# Reading an Antibody Interface on Thioredoxin

The surface this antibody covers combines a helical stretch rich in charged side chains, a loop bearing histidine and acidic residues, and an exposed strand with aromatic residues at its end. It belongs to a thioredoxin from Actinomycetota, and the binder is an Fv, made of heavy and light variable domains.

Target sequence: MLIGKPGCHLCDDARVVIDQVISQFRQENPAAEISYVEQNILEDEELLRIHHDEIPVLKINGLVHNFWKIDPERFRAALEKLVS

Starting design: VH: EVQLLESGGGLVQPGGSLRLSCAASGFTFSSHVMSWVRQAPGKGLEWVSSIFETGEYIYYADSVKGRFTISRDNSKNTLYLQMNSLRAEDTAVYYCARPSALGDYPNRRLGVWGQGTTVTVSS VL: QAVLTQPASLSASPGASASLTCTLRSGISVGGYSIYWYQQKPGSPPQYLLRYFDDFNKQQGSGVPSRFSGSKDASANAGILLISGLQSEDEADYYCMIITISEDVFGGGTKLTVL

Here is the predicted structure of the unmutated complex.
Amino acid sequence: MLIGKPGCHLCDDARVVIDQVISQFRQENPAAEISYVEQNILEDEELLRIHHDEIPVLKINGLVHNFWKIDPERFRAALEKLVS
Amino acid sequence: EVQLLESGGGLVQPGGSLRLSCAASGFTFSSHVMSWVRQAPGKGLEWVSSIFETGEYIYYADSVKGRFTISRDNSKNTLYLQMNSLRAEDTAVYYCARPSALGDYPNRRLGVWGQGTTVTVSS
Amino acid sequence: QAVLTQPASLSASPGASASLTCTLRSGISVGGYSIYWYQQKPGSPPQYLLRYFDDFNKQQGSGVPSRFSGSKDASANAGILLISGLQSEDEADYYCMIITISEDVFGGGTKLTVL
């Protein structure tokens, strides 16, 4: 899950990285089921309260993976661990 | 270049009212959560209230709920704190703060505080 | 039962290191929070030093020397501010802060004396 908001440049950058990594991961792991969702932080008071100065926030299975910028190699490694 | 300047402090009787203002400059004020933080003489920091970018969410410390009202005017780059039913324990320096900078991550102006304005509640 | 507990004072020698702790109350895990650190010198407003969530998710304040760093001690349920190579200008009050669902919470502060 990527927590962000409209008009957030760092969120746009993170989305590009996430799309690229997930696309490659699905090609290499066609049997794996991976779902990706985005949450507009402005639509959830609790997320906004906690994460307002940390967006974009990438969570993997409910756990914080990254604030602000996504490292594609670290993200890919985290997904690979989930299927091994 | 990023500046926060508080005003409106002074001496007031218990039960009285004051309105604090904080003039912001050097950043996109409407894109930041803003806070009031106070410090009683010789004491530590106490968060008072926060207001989100368009005023969509507002939070208060329990010690001030129902007595203080935070507001902002994004067209004037100004943050406000209306303080009613003042008590002796409200005596403090009141800081306007942007405690951390959302969207300013690559910018070196993170965590901006004003110089403070002094409120004294005394009979 | 304060949400954040800091020792009231700490002394260390010039050139040494100081480790300032910020302990969360039981029922709140340090692993779930960004720990914010502020420095305040007498007569001045606080200044932001850094925030620490983990080694991959941390941020140094503008102009803050690299001898200031954050960490966590999970066994003590605490955030830690490490100041290495202590200098006389590091003598100040230091506050930690976390953001919860309902409030921003400061610790009581630690007065660091460099002797």

All structures and outcomes here are computed from predicted interfaces rather than measured. Numbering is sequential along each chain, and binder positions are marked heavy or light. Each design is built from and compared with the working design, the best one so far.

## The helix and the exposed strand

Problem 1. Light Ser102 grazes target Arg49, and light Glu103 hydrogen-bonds to that arginine through its own backbone. What does light Ser102Gly + Glu103Val do?

Solution. Predicted affinity is lower, so the starting design remains the working design. No reliable binding mode emerges. Valine retains the backbone atoms, but the pair may alter the loop shape that presents them.

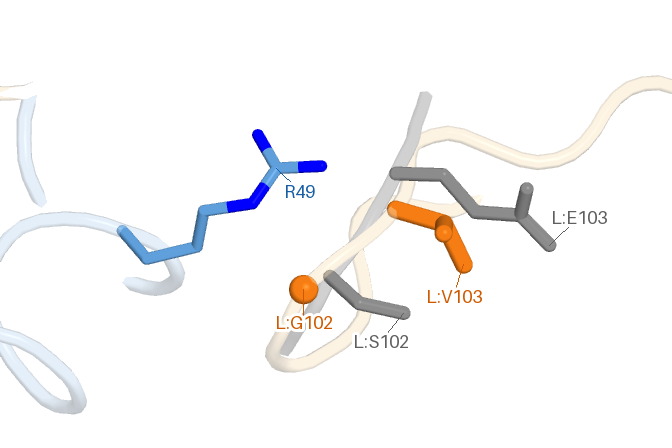
Light Ser102Gly + Glu103Val near target Arg49, with old side chains in gray, new ones in orange and target residues in blue. Dashes in these pictures mark polar contacts in a single prediction; the text goes by what most predictions agree on, which may be fewer bonds.

Problem 2. Light Phe53 rests against target Val64 and Phe67. Light Asn57 hydrogen-bonds to the backbone of target His65 and Phe67 and lies against Asn66 and Phe67. How does light Phe53Leu + Asn57Leu fare?

Solution. It underperforms in silico, and its placement is uncertain. Leucine cannot reproduce the hydrogen bonding of an amide, which is one plausible cost. Losing the aromatic ring is another.

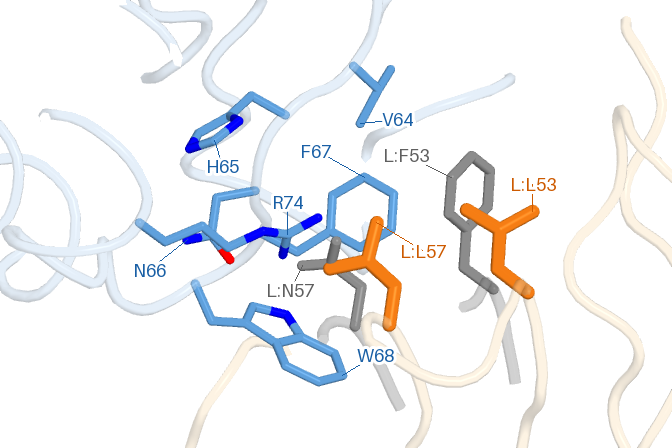
Light Phe53Leu + Asn57Leu beside target Val64, His65, Asn66 and Phe67.

Problem 3. Light Asn57 bonds to the target strand, while light Ile101 contacts target Glu46 and bonds through its backbone to Arg49. What follows from light Asn57Lys + Ile101Thr?

Solution. This design is expected to be a weaker binder, with no dependable pose. Lysine may fit the strand backbone poorly, and threonine offers less nonpolar surface, but their effects cannot be separated.

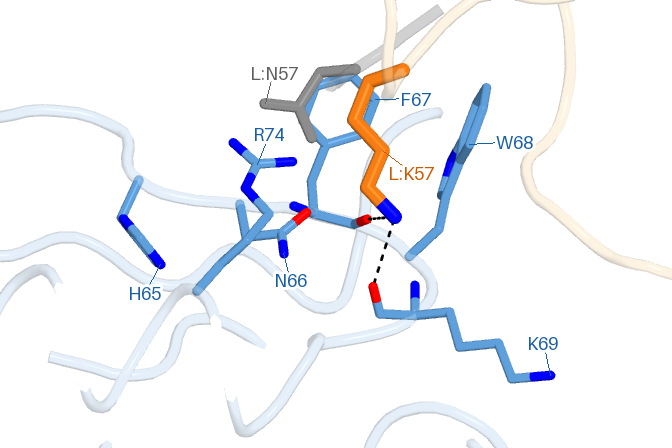
Light Asn57Lys near target His65, Asn66, Phe67 and Lys69.

Problem 4. Heavy Val33 touches target His52, and light Asn57 lies along target His65 to Phe67. What is the effect of heavy Val33Thr + light Asn57Leu?

Solution. The result is a predicted loss, and the new contacts cannot be assigned. Light Asn57Leu has now underperformed with different partners, casting suspicion on the missing amide without clearing the heavy mutation.

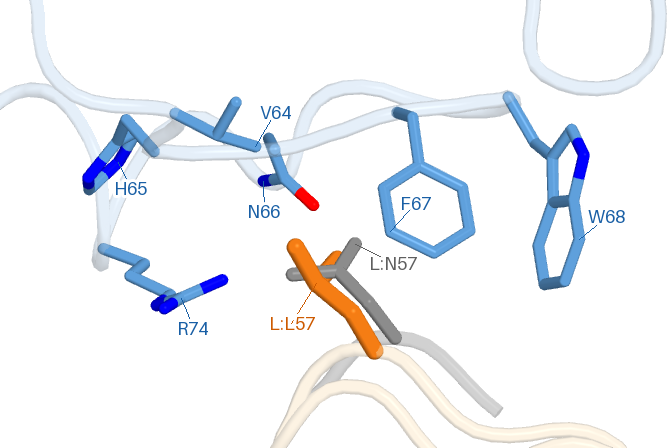
Light Asn57Leu alongside target His65, Asn66 and Phe67.

Problem 5. Light Phe56 leans on target Arg74, next to the strand contacts of light Asn57. How does light Phe56Asp + Asn57Gln compare?

Solution. The pair is expected to reduce affinity. The complex is too uncertain to show whether aspartate pairs with target Arg74. Glutamine keeps an amide, but its extra length may misalign the hydrogen bonds.

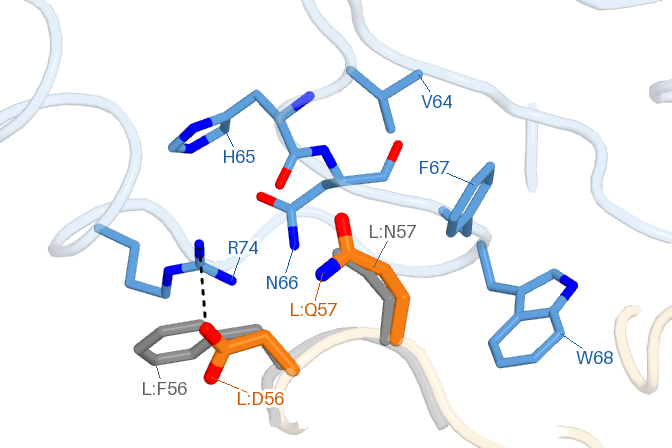
Light Phe56Asp + Asn57Gln near target His65, Phe67 and Arg74.

## The acidic loop and its flanks

Problem 6. Heavy Ser100 touches and hydrogen-bonds to target Asp53, and heavy Leu102 sits against target His52. What happens with heavy Ser100Gly + Leu102Arg?

Solution. Predicted affinity is about the same, and the pair is not kept. Neither new residue holds a steady contact. Light Arg51 loses its hydrogen bond and salt bridge to target Asp53, and light Ile99 leaves target Arg49. Heavy Arg109 may compensate by reaching target Asp53 and the Arg49 backbone, although this brings like charges close.

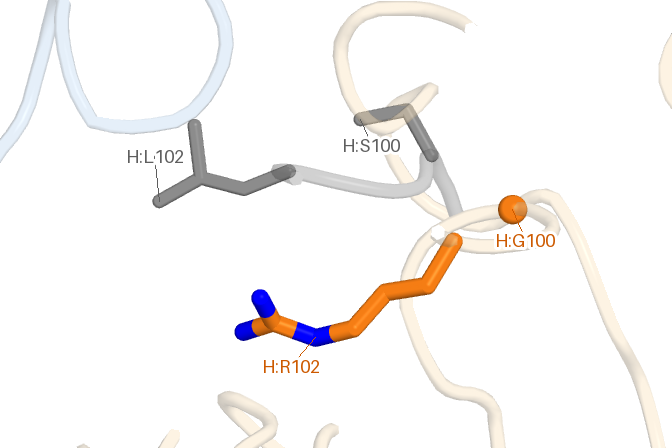
Heavy Ser100Gly + Leu102Arg, with the old binder overlaid on the new pose and no target residue near enough to draw.

Problem 7. Heavy Tyr105 lies against target Trp68 and Lys69, while light Ser34 hydrogen-bonds to target Glu54. Where does heavy Tyr105Arg + light Ser34Arg lead?

Solution. It leads to a predicted loss and an unresolved binding mode. The heavy mutation may place a positive charge near target Lys69, and the light one may crowd a site suited to serine.

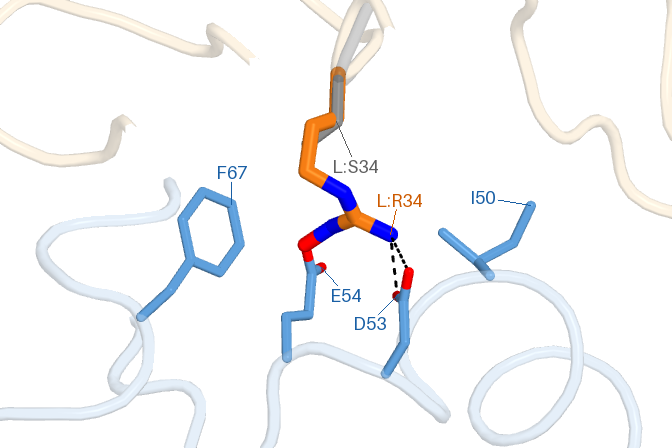
Light Ser34Arg among target Ile50, Asp53, Glu54 and Phe67.

Problem 8. Light Arg51, a framework residue, forms a salt bridge with target Asp53, bonds to its backbone and touches Trp68. The backbone of light Thr100 bonds to target Arg49. What does light Arg51Tyr + Thr100Ser do?

Solution. The design underperforms in silico and gives no trustworthy pose. Tyrosine cannot supply the charge that complements target Asp53, a likely explanation, although the serine is not tested alone.

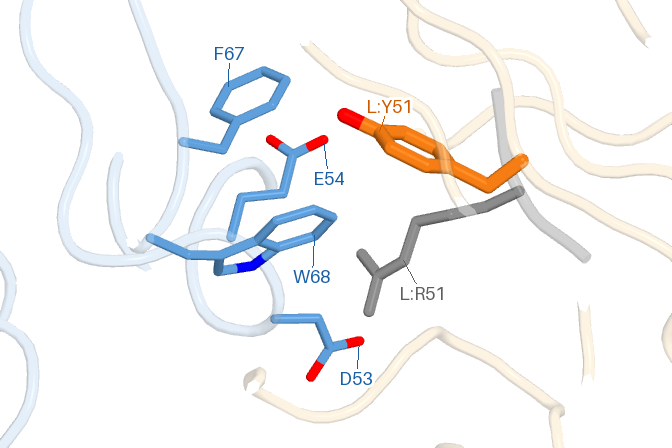
Light Arg51Tyr near target Asp53, Glu54, Phe67 and Trp68.

Problem 9. Light Phe56 meets target Arg74, and light Asn57 bonds to the target strand backbone. How does light Phe56Trp + Asn57Glu perform?

Solution. A weaker binder is expected, and its contacts remain uncertain. Designs with leucine, lysine, glutamine or glutamate at light position 57 all underperform. This suggests a need for asparagine's short amide, though each carries a second mutation.

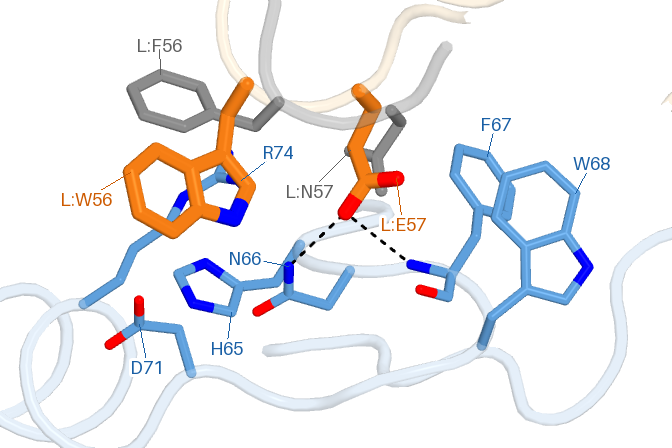
Light Phe56Trp + Asn57Glu near target His65, Phe67, Asp71 and Arg74.

## Nonpolar surfaces on the helix and strand

Problem 10. Heavy Phe52 covers target Leu48 and His52, and light Phe53 covers target Val64 and Phe67. What comes of heavy Phe52Tyr + light Phe53His?

Solution. Predicted affinity is essentially unchanged, so the starting design stays. Both new rings keep the same partners, suggesting that these sites accept some polarity in a flat side chain.

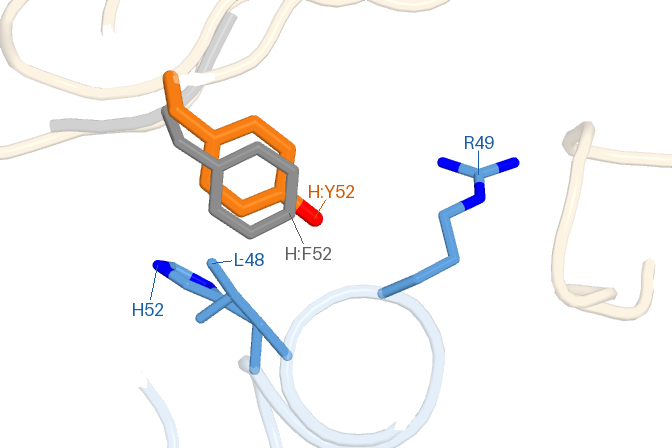
Heavy Phe52Tyr beside target Leu48, Arg49 and His52.

Problem 11. Heavy Arg108 has no lasting target contact. Light Ile101 touches target Glu46 and bonds through its backbone to Arg49. How does heavy Arg108Glu + light Ile101Leu fare?

Solution. It outperforms the start in silico and becomes the working design. Light Leu101 keeps the earlier contacts and adds target Ile50. Heavy Glu108 only brushes target Asp53, while heavy Pro106 now meets target Trp68. Better helix packing or a repositioned heavy CDR3 loop could be responsible.

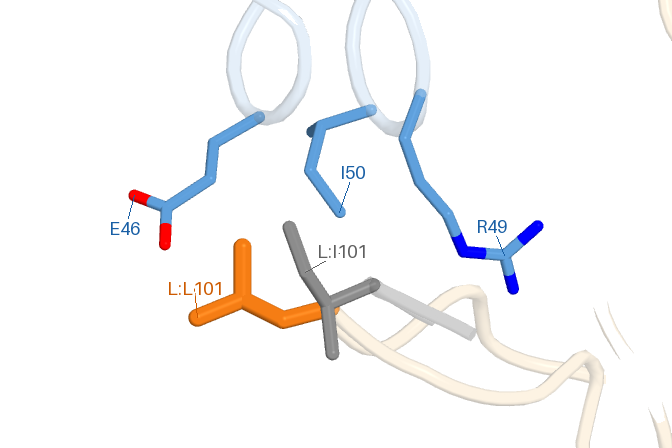
Light Ile101Leu beside target Glu46, Arg49 and Ile50.

Problem 12. Light Phe53 lies on target Val64 and Phe67, and the backbone of light Glu103 bonds to target Arg49. What is expected of light Phe53Ile + Glu103Trp?

Solution. Predicted affinity is far lower, with no convincing arrangement of the complex. Branched isoleucine may fit the strand less well than a ring. Tryptophan may also disturb the light CDR3 loop while removing a negative charge near target Arg49.

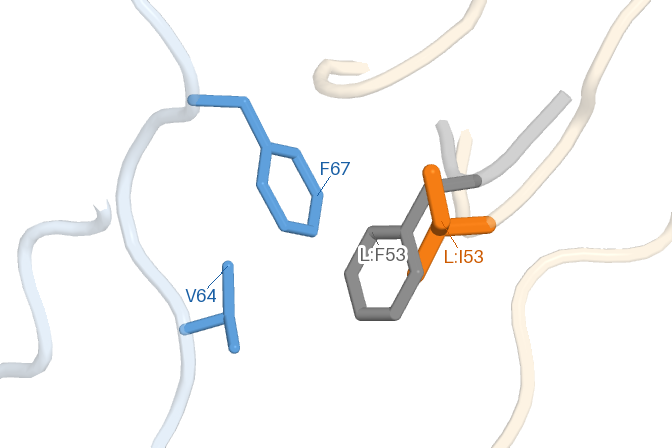
Light Phe53Ile next to target Val64 and Phe67.

Problem 13. Heavy Tyr57 contacts target Glu45 and Leu48, and heavy Pro106 contacts target Leu10 and Trp68. What does heavy Tyr57Val + Pro106Val change?

Solution. The design performs about equally in silico and is not adopted. Heavy Val57 retains target Leu48 and heavy Val106 retains target Trp68, but their other contacts go, as does the hydrogen bond from heavy Tyr59 to target Glu45. The contacts do not explain why this costs so little.

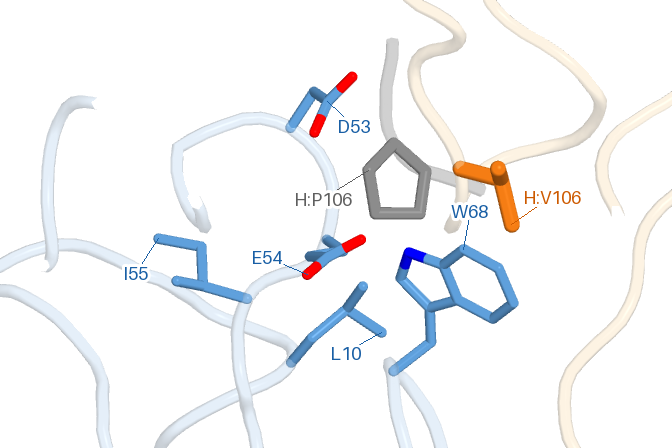
Heavy Pro106Val near target Leu10, Ile55 and Trp68.

Problem 14. Light Phe56 rests on target Arg74, while light Leu101 engages target Glu46, Arg49 and Ile50. How does light Phe56Val + Leu101Ile compare?

Solution. Predicted affinity holds roughly level, and the working design keeps its residues. Valine still reaches target Arg74, so a ring seems optional there. Isoleucine only skims the helix, which cautions against crediting light Leu101 alone for the earlier predicted gain.

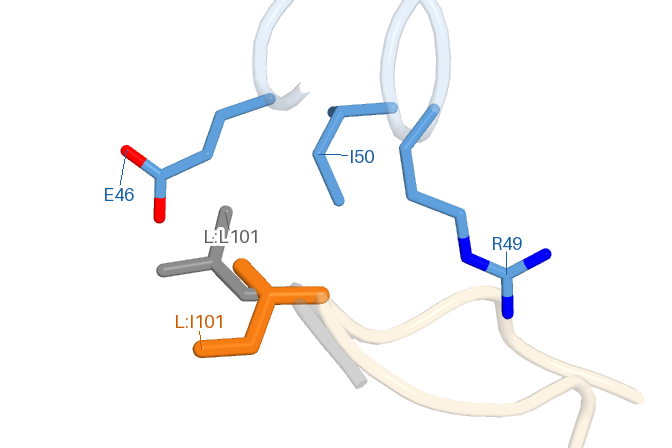
Light Leu101Ile beside target Glu46, Arg49 and Ile50.

## The heavy chain loops and neighboring light chain sites

Problem 15. Heavy Tyr59 hydrogen-bonds to target Glu45 and lies against Arg49. Heavy Ser100 has no persistent target contact in the working design. What follows from heavy Tyr59Trp + Ser100Gly?

Solution. The pair is expected to enhance affinity and joins the working design. Heavy Trp59 keeps the hydrogen bond and spreads over target Glu45, Leu48 and Arg49, while the glycine makes no steady contact. Heavy Phe52 trades target His52 for Leu42, and heavy Pro106 leaves target Trp68. The broader ring plausibly covers the helix better, though glycine may contribute through loop shape.

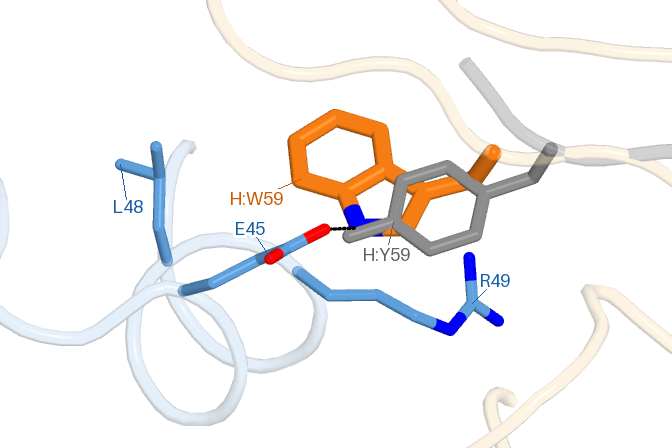
Heavy Tyr59Trp beside target Glu45, Leu48 and Arg49.

Problem 16. Heavy Asp104 just reaches target Leu10, and light Phe53 sits on target Val64 and Phe67. What is the effect of heavy Asp104Tyr + light Phe53Trp?

Solution. There is no clear predicted gain or loss, and neither mutation is kept. The tyrosine finds no stable partner, while tryptophan preserves the strand contacts. Light position 53 appears to tolerate rings of different sizes.

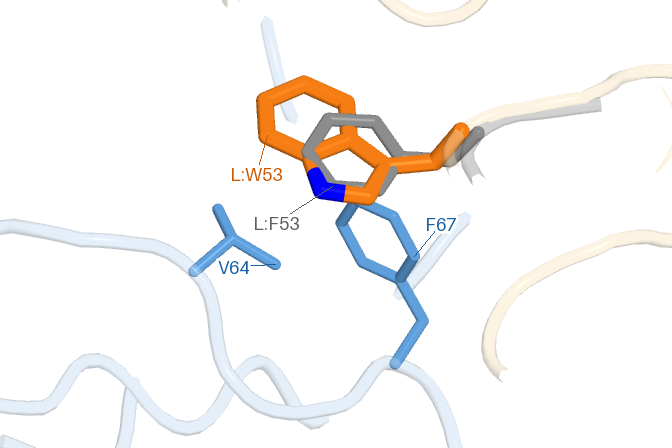
Light Phe53Trp next to target Val64 and Phe67.

Problem 17. Heavy Val33 touches target His52, and heavy Trp59 spans target Glu45, Leu48 and Arg49. How does heavy Val33Asn + Trp59Ile perform?

Solution. It is expected to be a much weaker binder. Asparagine hardly reaches target His52, and isoleucine keeps only Arg49, losing the hydrogen bond to Glu45. Heavy Phe52 also loses target Leu42, and heavy Tyr105 loses target Leu10. Thinner packing probably explains the result, with either mutation potentially responsible.

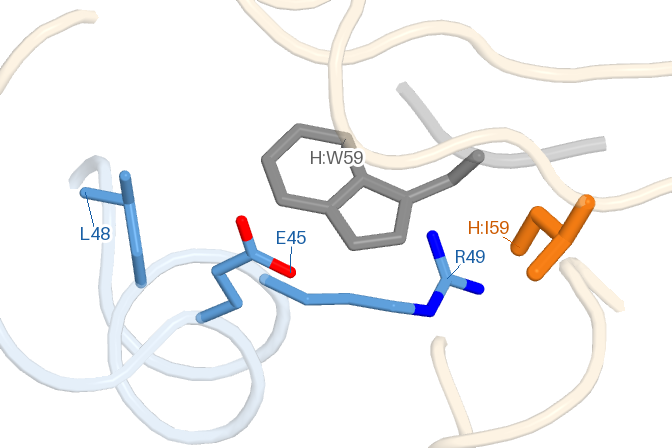
Heavy Trp59Ile beside target Glu45, Leu48 and Arg49.

Problem 18. Heavy Pro99 makes only glancing contact with target His52, as does light Ser102 with target Arg49. What does heavy Pro99Thr + light Ser102Thr do?

Solution. Predicted affinity is higher, and both mutations are carried forward. Heavy Thr99 settles against target His52, and heavy Asn107 gains contact with target Asp53. Light Thr102 still only grazes target Arg49. Replacing proline may let the heavy CDR3 loop fit more closely, but neither mutation is tested alone.

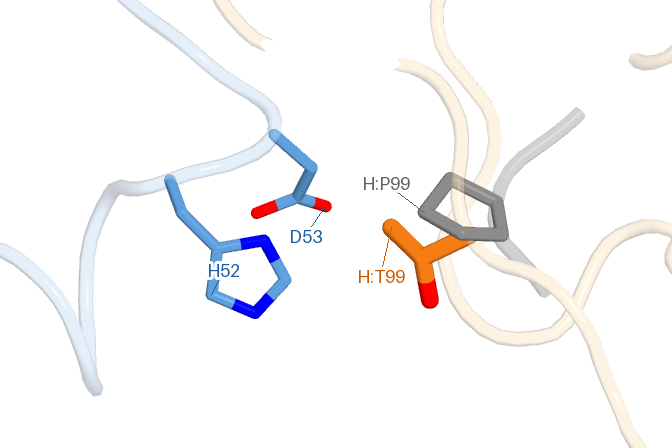
Heavy Pro99Thr near target His52 and Asp53.

## The whole interface

The best design carries heavy Tyr59Trp + Pro99Thr + Ser100Gly + Arg108Glu and light Ile101Leu + Ser102Thr. Its interface is confidently modelled, and its predicted affinity is far higher than that of the start.

Final design: VH: EVQLLESGGGLVQPGGSLRLSCAASGFTFSSHVMSWVRQAPGKGLEWVSSIFETGEYIWYADSVKGRFTISRDNSKNTLYLQMNSLRAEDTAVYYCARTGALGDYPNERLGVWGQGTTVTVSS VL: QAVLTQPASLSASPGASASLTCTLRSGISVGGYSIYWYQQKPGSPPQYLLRYFDDFNKQQGSGVPSRFSGSKDASANAGILLISGLQSEDEADYYCMIITLTEDVFGGGTKLTVL

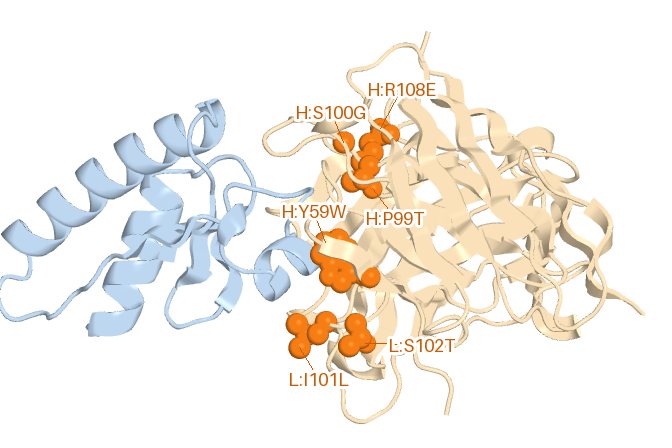
The final complex, with the target in pale blue, the binder in pale orange and side chains that differ from the start as orange spheres.

On the target helix, the predictions favor a broad aromatic side chain that can donate a hydrogen bond, as heavy Trp59 does at target Glu45. Light positions 100, 101 and 103 hold target Arg49 through their backbones, and light Asp104 adds a salt bridge, so that loop's shape probably matters.

At the target loop, they favor compact packing around His52 from heavy Val33, Thr99 and Leu102. Target Asp53 and Glu54 are met by positive charges from light Arg51 and heavy Arg109, and by hydroxyls from light Ser34 and Tyr36.

Along the strand, they favor asparagine at light position 57 and a ring at light position 53, with heavy Tyr105 covering target Trp68 and Lys69 nearby. Light position 56 and heavy position 57 appear to accept valine.

Because the mutations come in pairs, the cautions are inferences. The predictions argue against replacing light Asn57 or Arg51, putting aliphatic side chains at light position 53 or heavy position 59, making light position 103 hydrophobic, or installing arginines together at heavy position 105 and light position 34.